Designing a minibinder against a DUF2158 domain

The target was a DUF2158 domain-containing protein from Gammaproteobacteria, possibly a single domain of it, and the binder was a 91-residue minibinder. All structures and outcomes here were computed, and none was checked by experiment.

Target sequence: MIEIGRIGLIESGDEIGCQVKVVNDSENTDGFLILTGKNLRDPKVEAFDGWVENEKELSGYFEESKWVIKWL

Starting binder: NEIERLFEELIPPDRLQGLVVLRDRDGRYLYVVKAPVRRPVDEAELAALIAEGAEDVSVRRKDNYVIIRARTTAENLEAVARRIARAVAAQ

Predicted starting complex, target first:
């Protein structure tokens, strides 16, 4: 289950050990941002971003990444 | 960042409804641009105008706007951004 707006810990899959956060970007691009990095609360720590256009693509992004997430 | 400023300089404010410039986990750059259109747009034709130097180009038309998505490399950052900006500004 994907918890939009919460930081999660990637326990399995791509980028294991990083944090993930999904941001609803509907007022800007009508899509979702997917943020990953070692520490998403610290702007000095490098993070990477993805984007998907809808919830179906969001689920697919998590499946393709093979993620098991512990939502914090 | 410099590319976000480039989009804002090249696209009239009333034609840039949304903008995301991202660096993805593969080291590529992803552009997502939301822009109004007043007339029907051929999505494939618009995607073709942007495609040189880009990957995964997608144009989705809604009733009165499009969402343009394109992935690019460091070498093509500015060129692809300028192609998107020209295509959007012409709408």
């Amino acid at each position: 289950m994907i918890e939009i707006g919460r930081i999660g810990l990637i326990e399995s899959g791509d980028e294991i050990g990083c944090q993930v956060k999904v941001v609803n970007d509907s007022e800007n691009t009508d899509g979702f941002l997917i943020l990953t990095g070692k520490n998403l609360r610290d702007p000095k720590v490098e993070a990477f971003d993805g984007w998907v256009e809808n919830e179906k693509e969001l689920s697919g992004y998590f499946e393709e990444s093979k993620w098991v997430i512990k939502w914090l | 960042n410099e590319i976000e400023r480039l989009f804002e300089e090249l696209i009239p404010p009333d034609r840039l409804q949304g903008l995301v410039v991202l660096r993805d986990r593969d080291g590529r750059y992803l552009y997502v641009v939301k822009a109004p259109v007043r007339r029907p747009v051929d999505e494939a034709e618009l995607a073709a105008l942007i495609a040189e130097g880009a990957e995964d180009v997608s144009v989705r038309r809604k009733d009165n706007y499009v969402i343009i998505r394109a992935r690019t490399t460091a070498e093509n950052l500015e060129a692809v951004a300028r192609r998107i900006a020209r295509a959007v500004a012409a709408q």

The target's site mixed acidic and aromatic residues. Its strands supplied Asp30, Leu33, Phe48, Asp49, Gly50 and Trp51, its helices Ser26 to Thr29, Tyr61 and Ser65, and its loops Asp14, Glu15, Glu46 and Glu53. The binder met it with four strands and a loop. Each variant was made from the incumbent, the best design so far, and compared with it. Edited residues always belong to the binder.

For Val32→Ile with Arg69→Asp, the predicted binding outlook was negative. On the second strand, Ile32 lay against the target's Thr29 and Trp51 as valine had. On the fourth, Arg69 had rested on Trp51 and formed a salt bridge with the target's Glu57, whereas Asp69 only grazed Trp51. The charge reversal was the likelier cause, though it was not tested alone.

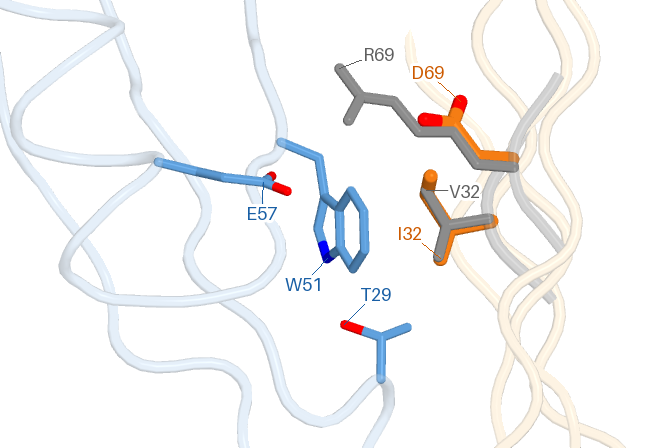
Val32→Ile and Arg69→Asp near the target's Thr29, Trp51 and Glu57, with old side chains gray, new ones orange and target residues blue. Each close-up shows one of several predicted models, with close polar atoms joined by dashes; the text goes by what most predictions agree on, which may be fewer bonds.

Carrying Asp24→Lys and Ile67→Ser, the binder was predicted to interact far more weakly than the incumbent. It had no dependable placement on the target. Asp24 had only brushed the target's Phe48 and Asp49, while Ile67 had packed against its Trp51. A small polar serine may have covered that ring poorly, but the lysine could also have contributed.

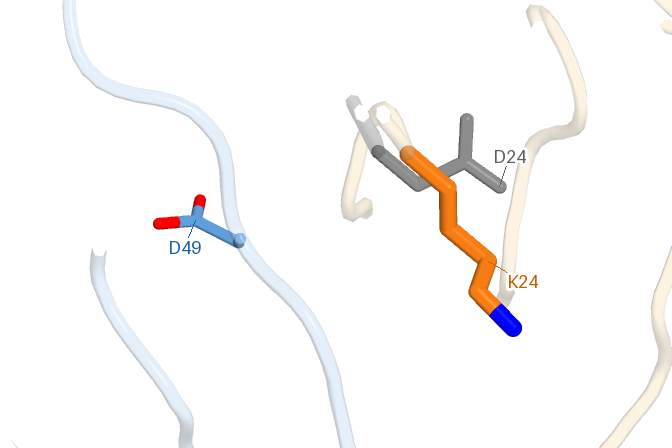
Asp24→Lys beside the target's Asp49.

In silico, affinity with Leu19→Val, Asp24→Thr and Arg25→Ala was on par with the incumbent's. Position 19 kept its backbone hydrogen bond to the target's Asn28, and position 24 stayed marginal. The loop residue Arg25 had formed salt bridges with the target's Asp14 and Glu15, hydrogen-bonded to Ser65 and packed against Glu15, Phe48 and Tyr61. Alanine retained only Phe48. New packing of the binder's Leu22 on the target's Trp51, and of its Arg23 on Phe48, may have compensated.

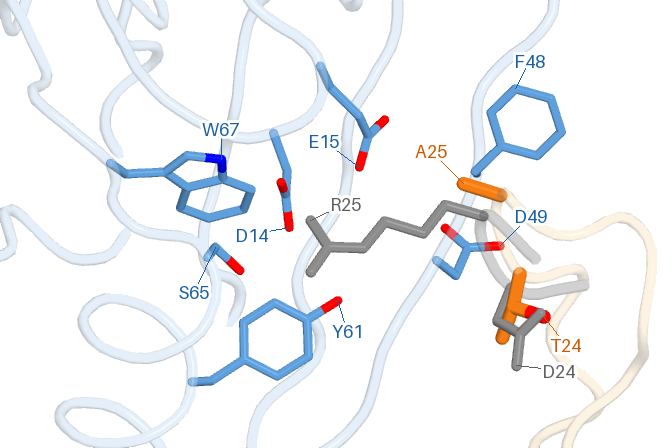
Arg25→Ala and Asp24→Thr with the target's Asp14, Glu15, Phe48, Asp49 and Tyr61.

The computed outlook for Leu19→Ile was neutral. The hydrogen bond to the target's Asn28 survived, as expected of one made through the binder's backbone. The binder's Leu22 again reached the target's Trp51, without evident benefit.

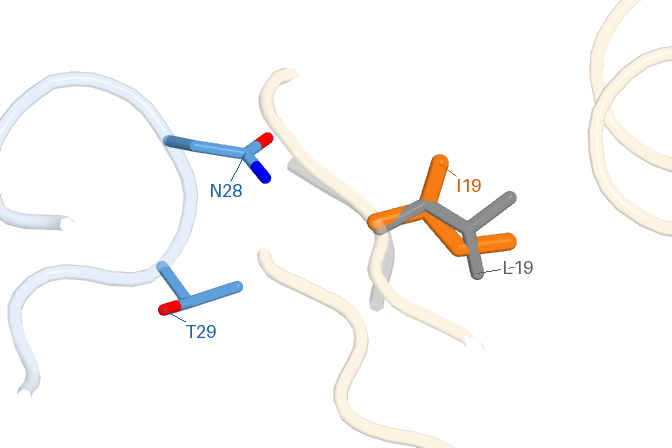
Leu19→Ile beside the target's Asn28 and Thr29.

With Arg25→Leu and Arg60→Asn, the modelled interaction was weaker than the incumbent's. No reliable pose emerged. Neither replacement could keep the old salt bridges, from position 25 to the target's Asp14 and Glu15 and from position 60, on the third strand, to its Glu53. Their effects could not be separated.

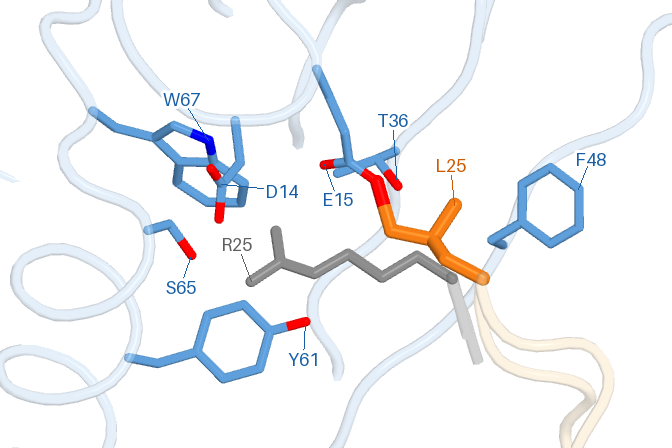
Arg25→Leu among the target's Asp14, Glu15, Phe48 and Tyr61.

Predicted affinity with Gly18→Val, Val20→Ile and Arg25→Leu fell far below the incumbent's. The binder's position was again uncertain. Gly18 had skimmed the target's Asn28 and Thr29, and Val20 had packed against its Thr29 and Leu33. Extra bulk may have crowded this first strand, or leucine may have fitted the loop site less well than alanine.

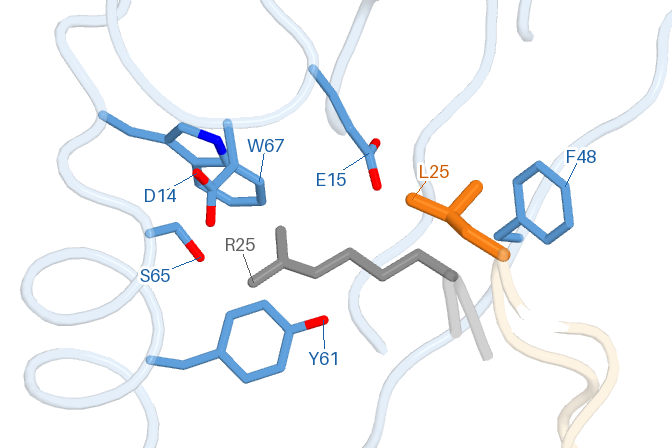
Arg25→Leu, overlaid on the incumbent's pose, near the target's Asp14, Glu15 and Phe48.

For Gly18→Ala, Leu19→Val and Arg25→Asp, the modelled outlook was strongly negative. No trustworthy complex was found. Val19 had been tolerated earlier, so suspicion fell on the added methyl group at 18 and on Asp25, whose charge would repel the target's Asp14 and Glu15.

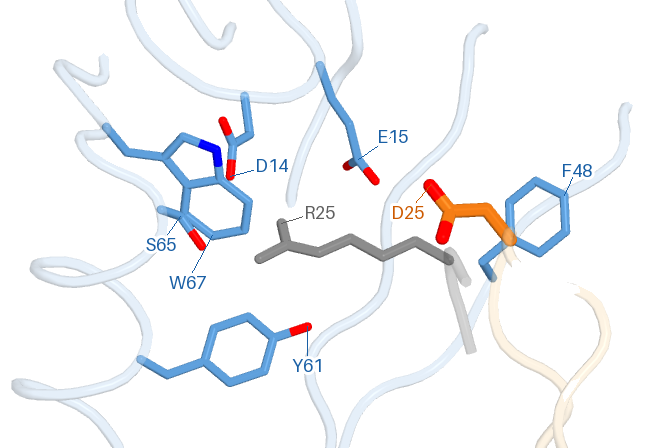
Arg25→Asp near the target's Asp14, Glu15 and Phe48.

Carrying Asp24→Ser, the binder matched the incumbent in predicted strength. Serine, like aspartate, made only glancing contact with the target's Phe48 and Asp49, so this position seemed to contribute little.

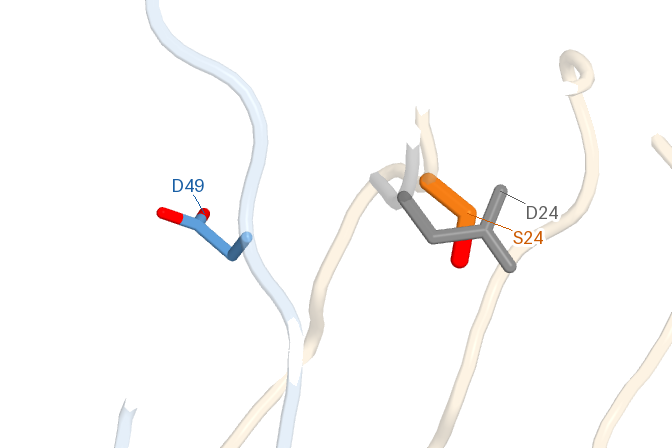
Asp24→Ser beside the target's Asp49.

In silico, affinity with Lys34→Arg and Tyr65→Arg improved, and this variant became the incumbent. On the second strand, Arg34 kept lysine's salt bridge to the target's Asp30, packed against Asn28 and added hydrogen bonds to the backbone of Ser26, Glu27 and Asn28. Arginine's broad guanidinium group can donate to several carbonyls at once. On the fourth strand, Arg65 replaced tyrosine's hydrogen bond and packing at Asp30 with a salt bridge. Either edit, or both, could have supplied the gain.

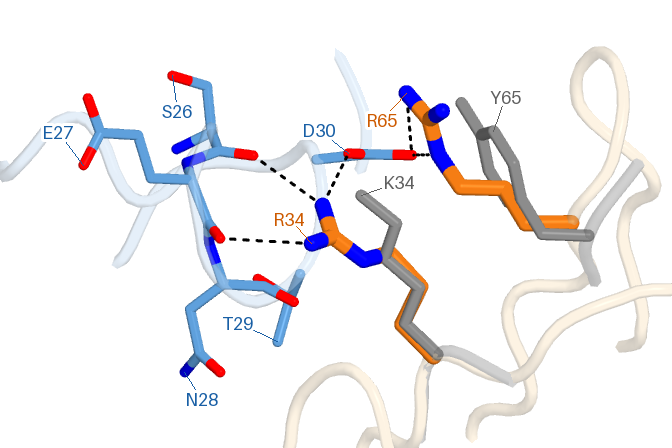
Lys34→Arg and Tyr65→Arg with the target's Ser26 to Asp30.

The predicted outlook for Arg25→Asp with Val32→Ile was strongly negative. The binder had no convincing pose. Since Ile32 had earlier preserved valine's contacts with the target's Thr29 and Trp51, an acid facing the target's Asp14 and Glu15 was the more plausible culprit.

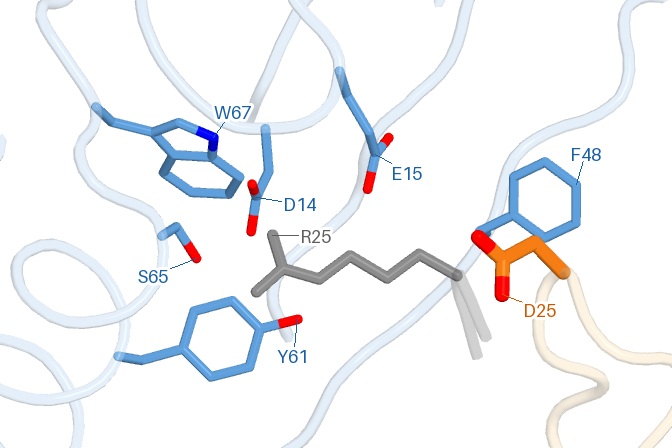
Arg25→Asp, overlaid on the incumbent's pose, near the target's Asp14, Glu15 and Tyr61.

With Arg34→Tyr, the computed interaction was weaker than the incumbent's. Tyrosine kept a hydrogen bond to the backbone of the target's Asn28, but lost those to Ser26 and Glu27 and the salt bridge to Asp30. A new bond from the binder's Arg71 to the backbone of the target's Trp51 did not make up the difference. This lone edit suggested that arginine's charge and multiple donors mattered.

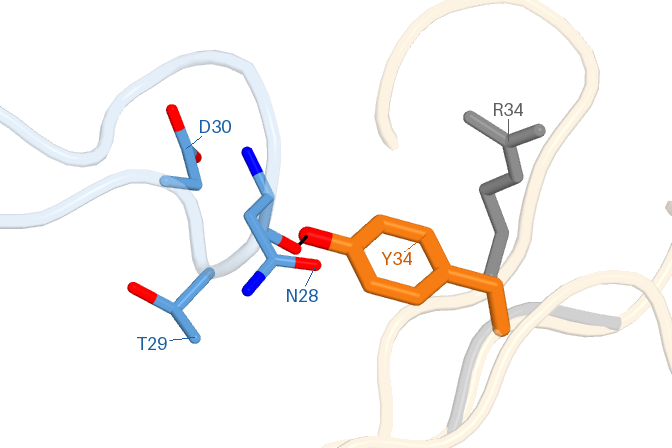
Arg34→Tyr, with the old binder overlaid on the new pose, beside the target's Asn28, Thr29 and Asp30.

Modelled affinity with Tyr31→Gln, Ile67→Val and Arg69→Lys rose above the incumbent's, and all three edits were carried forward. Position 31 had no lasting contact with the target before or after. Val67 packed against the target's Asp30 and Trp51, and Lys69 against Trp51, just as their predecessors had. The binder's Arg23 and Arg25 even lost packing on the target's Phe48 and Tyr61, respectively. The contacts did not explain the gain.

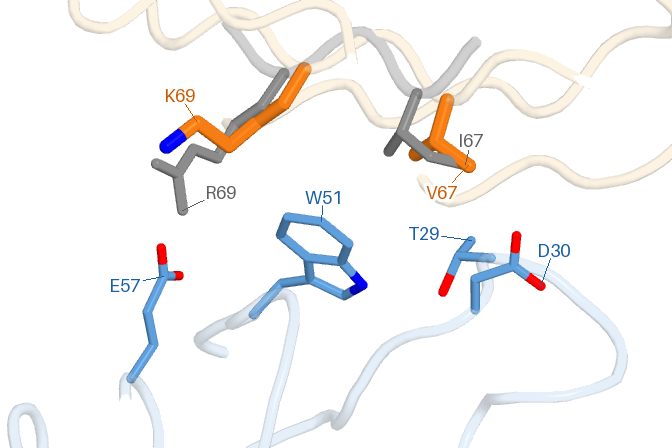
Ile67→Val and Arg69→Lys with the target's Thr29, Asp30, Trp51 and Glu57.

For Arg65→Lys, the computed outlook was negative. Both side chains formed a salt bridge with the target's Asp30, so the contacts gave no clear reason. Arginine's forked tip may have engaged the carboxylate with better geometry.

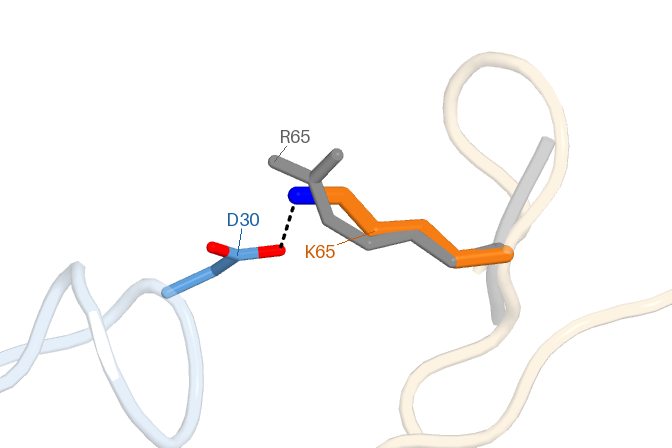
Arg65→Lys beside the target's Asp30.

Carrying Leu22→Lys, the binder was predicted to interact far more strongly, and it became the incumbent. On the first strand, leucine had packed against the target's Leu33 and Asp49, while lysine kept only Asp49. The binder's Val20 shifted from the target's Thr29 to Leu33, and Arg23 and Arg25 regained their packing on Phe48 and Tyr61. No salt bridge from Lys22 appeared, so the benefit may have come from this resettling or from added positive charge near an acidic surface.

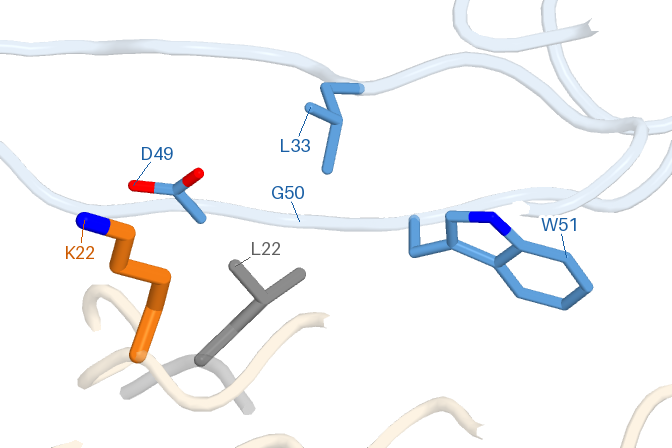
Leu22→Lys with the target's Leu33, Asp49, Gly50 and Trp51.

In silico, affinity with Arg23→Trp declined sharply relative to the incumbent. The binder could no longer be placed reliably. Arg23 had formed a salt bridge with the target's Glu46, leaned on Phe48 and made a backbone-to-backbone hydrogen bond with Asp49. Tryptophan lacked the charge, and its rigid bulk may have disturbed that backbone pairing.

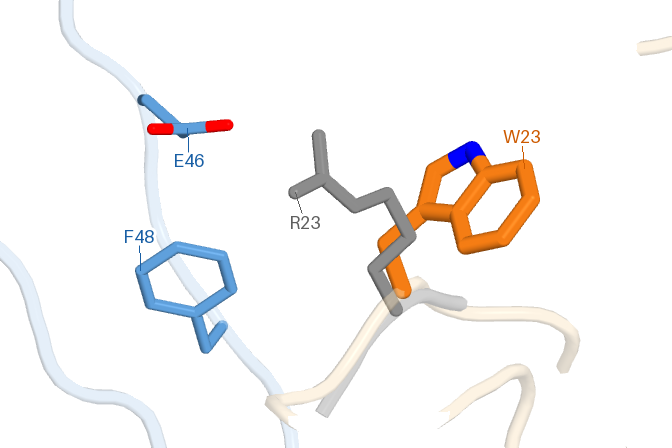
Arg23→Trp, overlaid on the incumbent's pose, near the target's Glu46 and Phe48.

The modelled outlook for Arg23→Ser with Arg34→Ala was strongly negative. Ser23 kept the backbone bond to the target's Asp49 but lost Glu46 and Phe48. Ala34 scarcely reached the target's Asn28 and Thr29, giving up arginine's hydrogen bonds and its salt bridge to Asp30. Both losses probably counted.

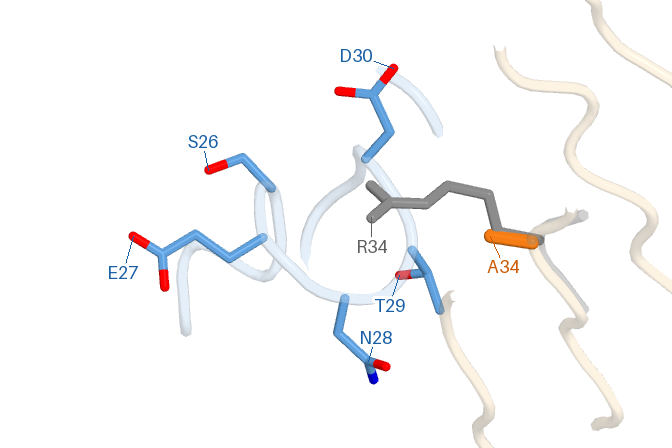
Arg34→Ala beside the target's Ser26 to Asp30.

With Arg25→His, Leu30→Glu and Val32→Ile, the predicted interaction was far weaker than the incumbent's. No credible pose remained. The binder's Leu30 had covered the target's Asp49, Gly50 and Trp51, where a glutamate would risk burial beside another acid. Histidine, shorter and mostly uncharged, was also unlikely to keep Arg25's salt bridges. No single edit could be blamed.

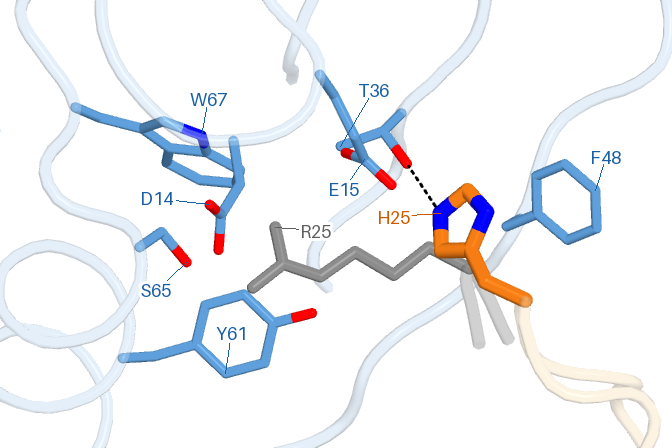
Arg25→His among the target's Asp14, Glu15, Phe48 and Tyr61.

The best design overall carried Leu22→Lys, Tyr31→Gln, Lys34→Arg, Tyr65→Arg, Ile67→Val and Arg69→Lys. Its modelled interface was confident, and it was predicted to bind far better than the start.

Final binder: NEIERLFEELIPPDRLQGLVVKRDRDGRYLQVVRAPVRRPVDEAELAALIAEGAEDVSVRRKDNRVVIKARTTAENLEAVARRIARAVAAQ

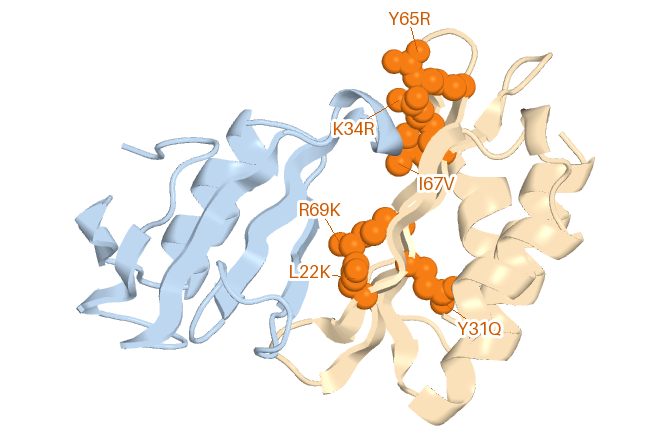
The whole final complex, with the target pale blue, the binder pale orange and side chains that differ from the start as orange spheres.

The predictions favored a binder that paired its backbone with the target's Asp49 and Asn28 and met the surrounding acids with positive charge. They favored arginine at binder positions 34 and 65 around the target's Asp30, arginine at 23 toward Glu46 and Phe48, and lysine at 22 beside Asp49. The binder's Leu30, Val32, Val67 and the long chain of Lys69 covered the target's Trp51, while its Val20 met Leu33 and its Arg60 met Glu53. Position 25 kept arginine, although a variant with alanine held level, and positions 19 and 24 tolerated modest changes. The predictions disfavored tyrosine at 34, lysine at 65 and tryptophan at 23. Less certainly, because these edits came in combinations, they also disfavored acids at 25, 30 or 69, leucine or histidine at 25, serine at 67 and added bulk at 18.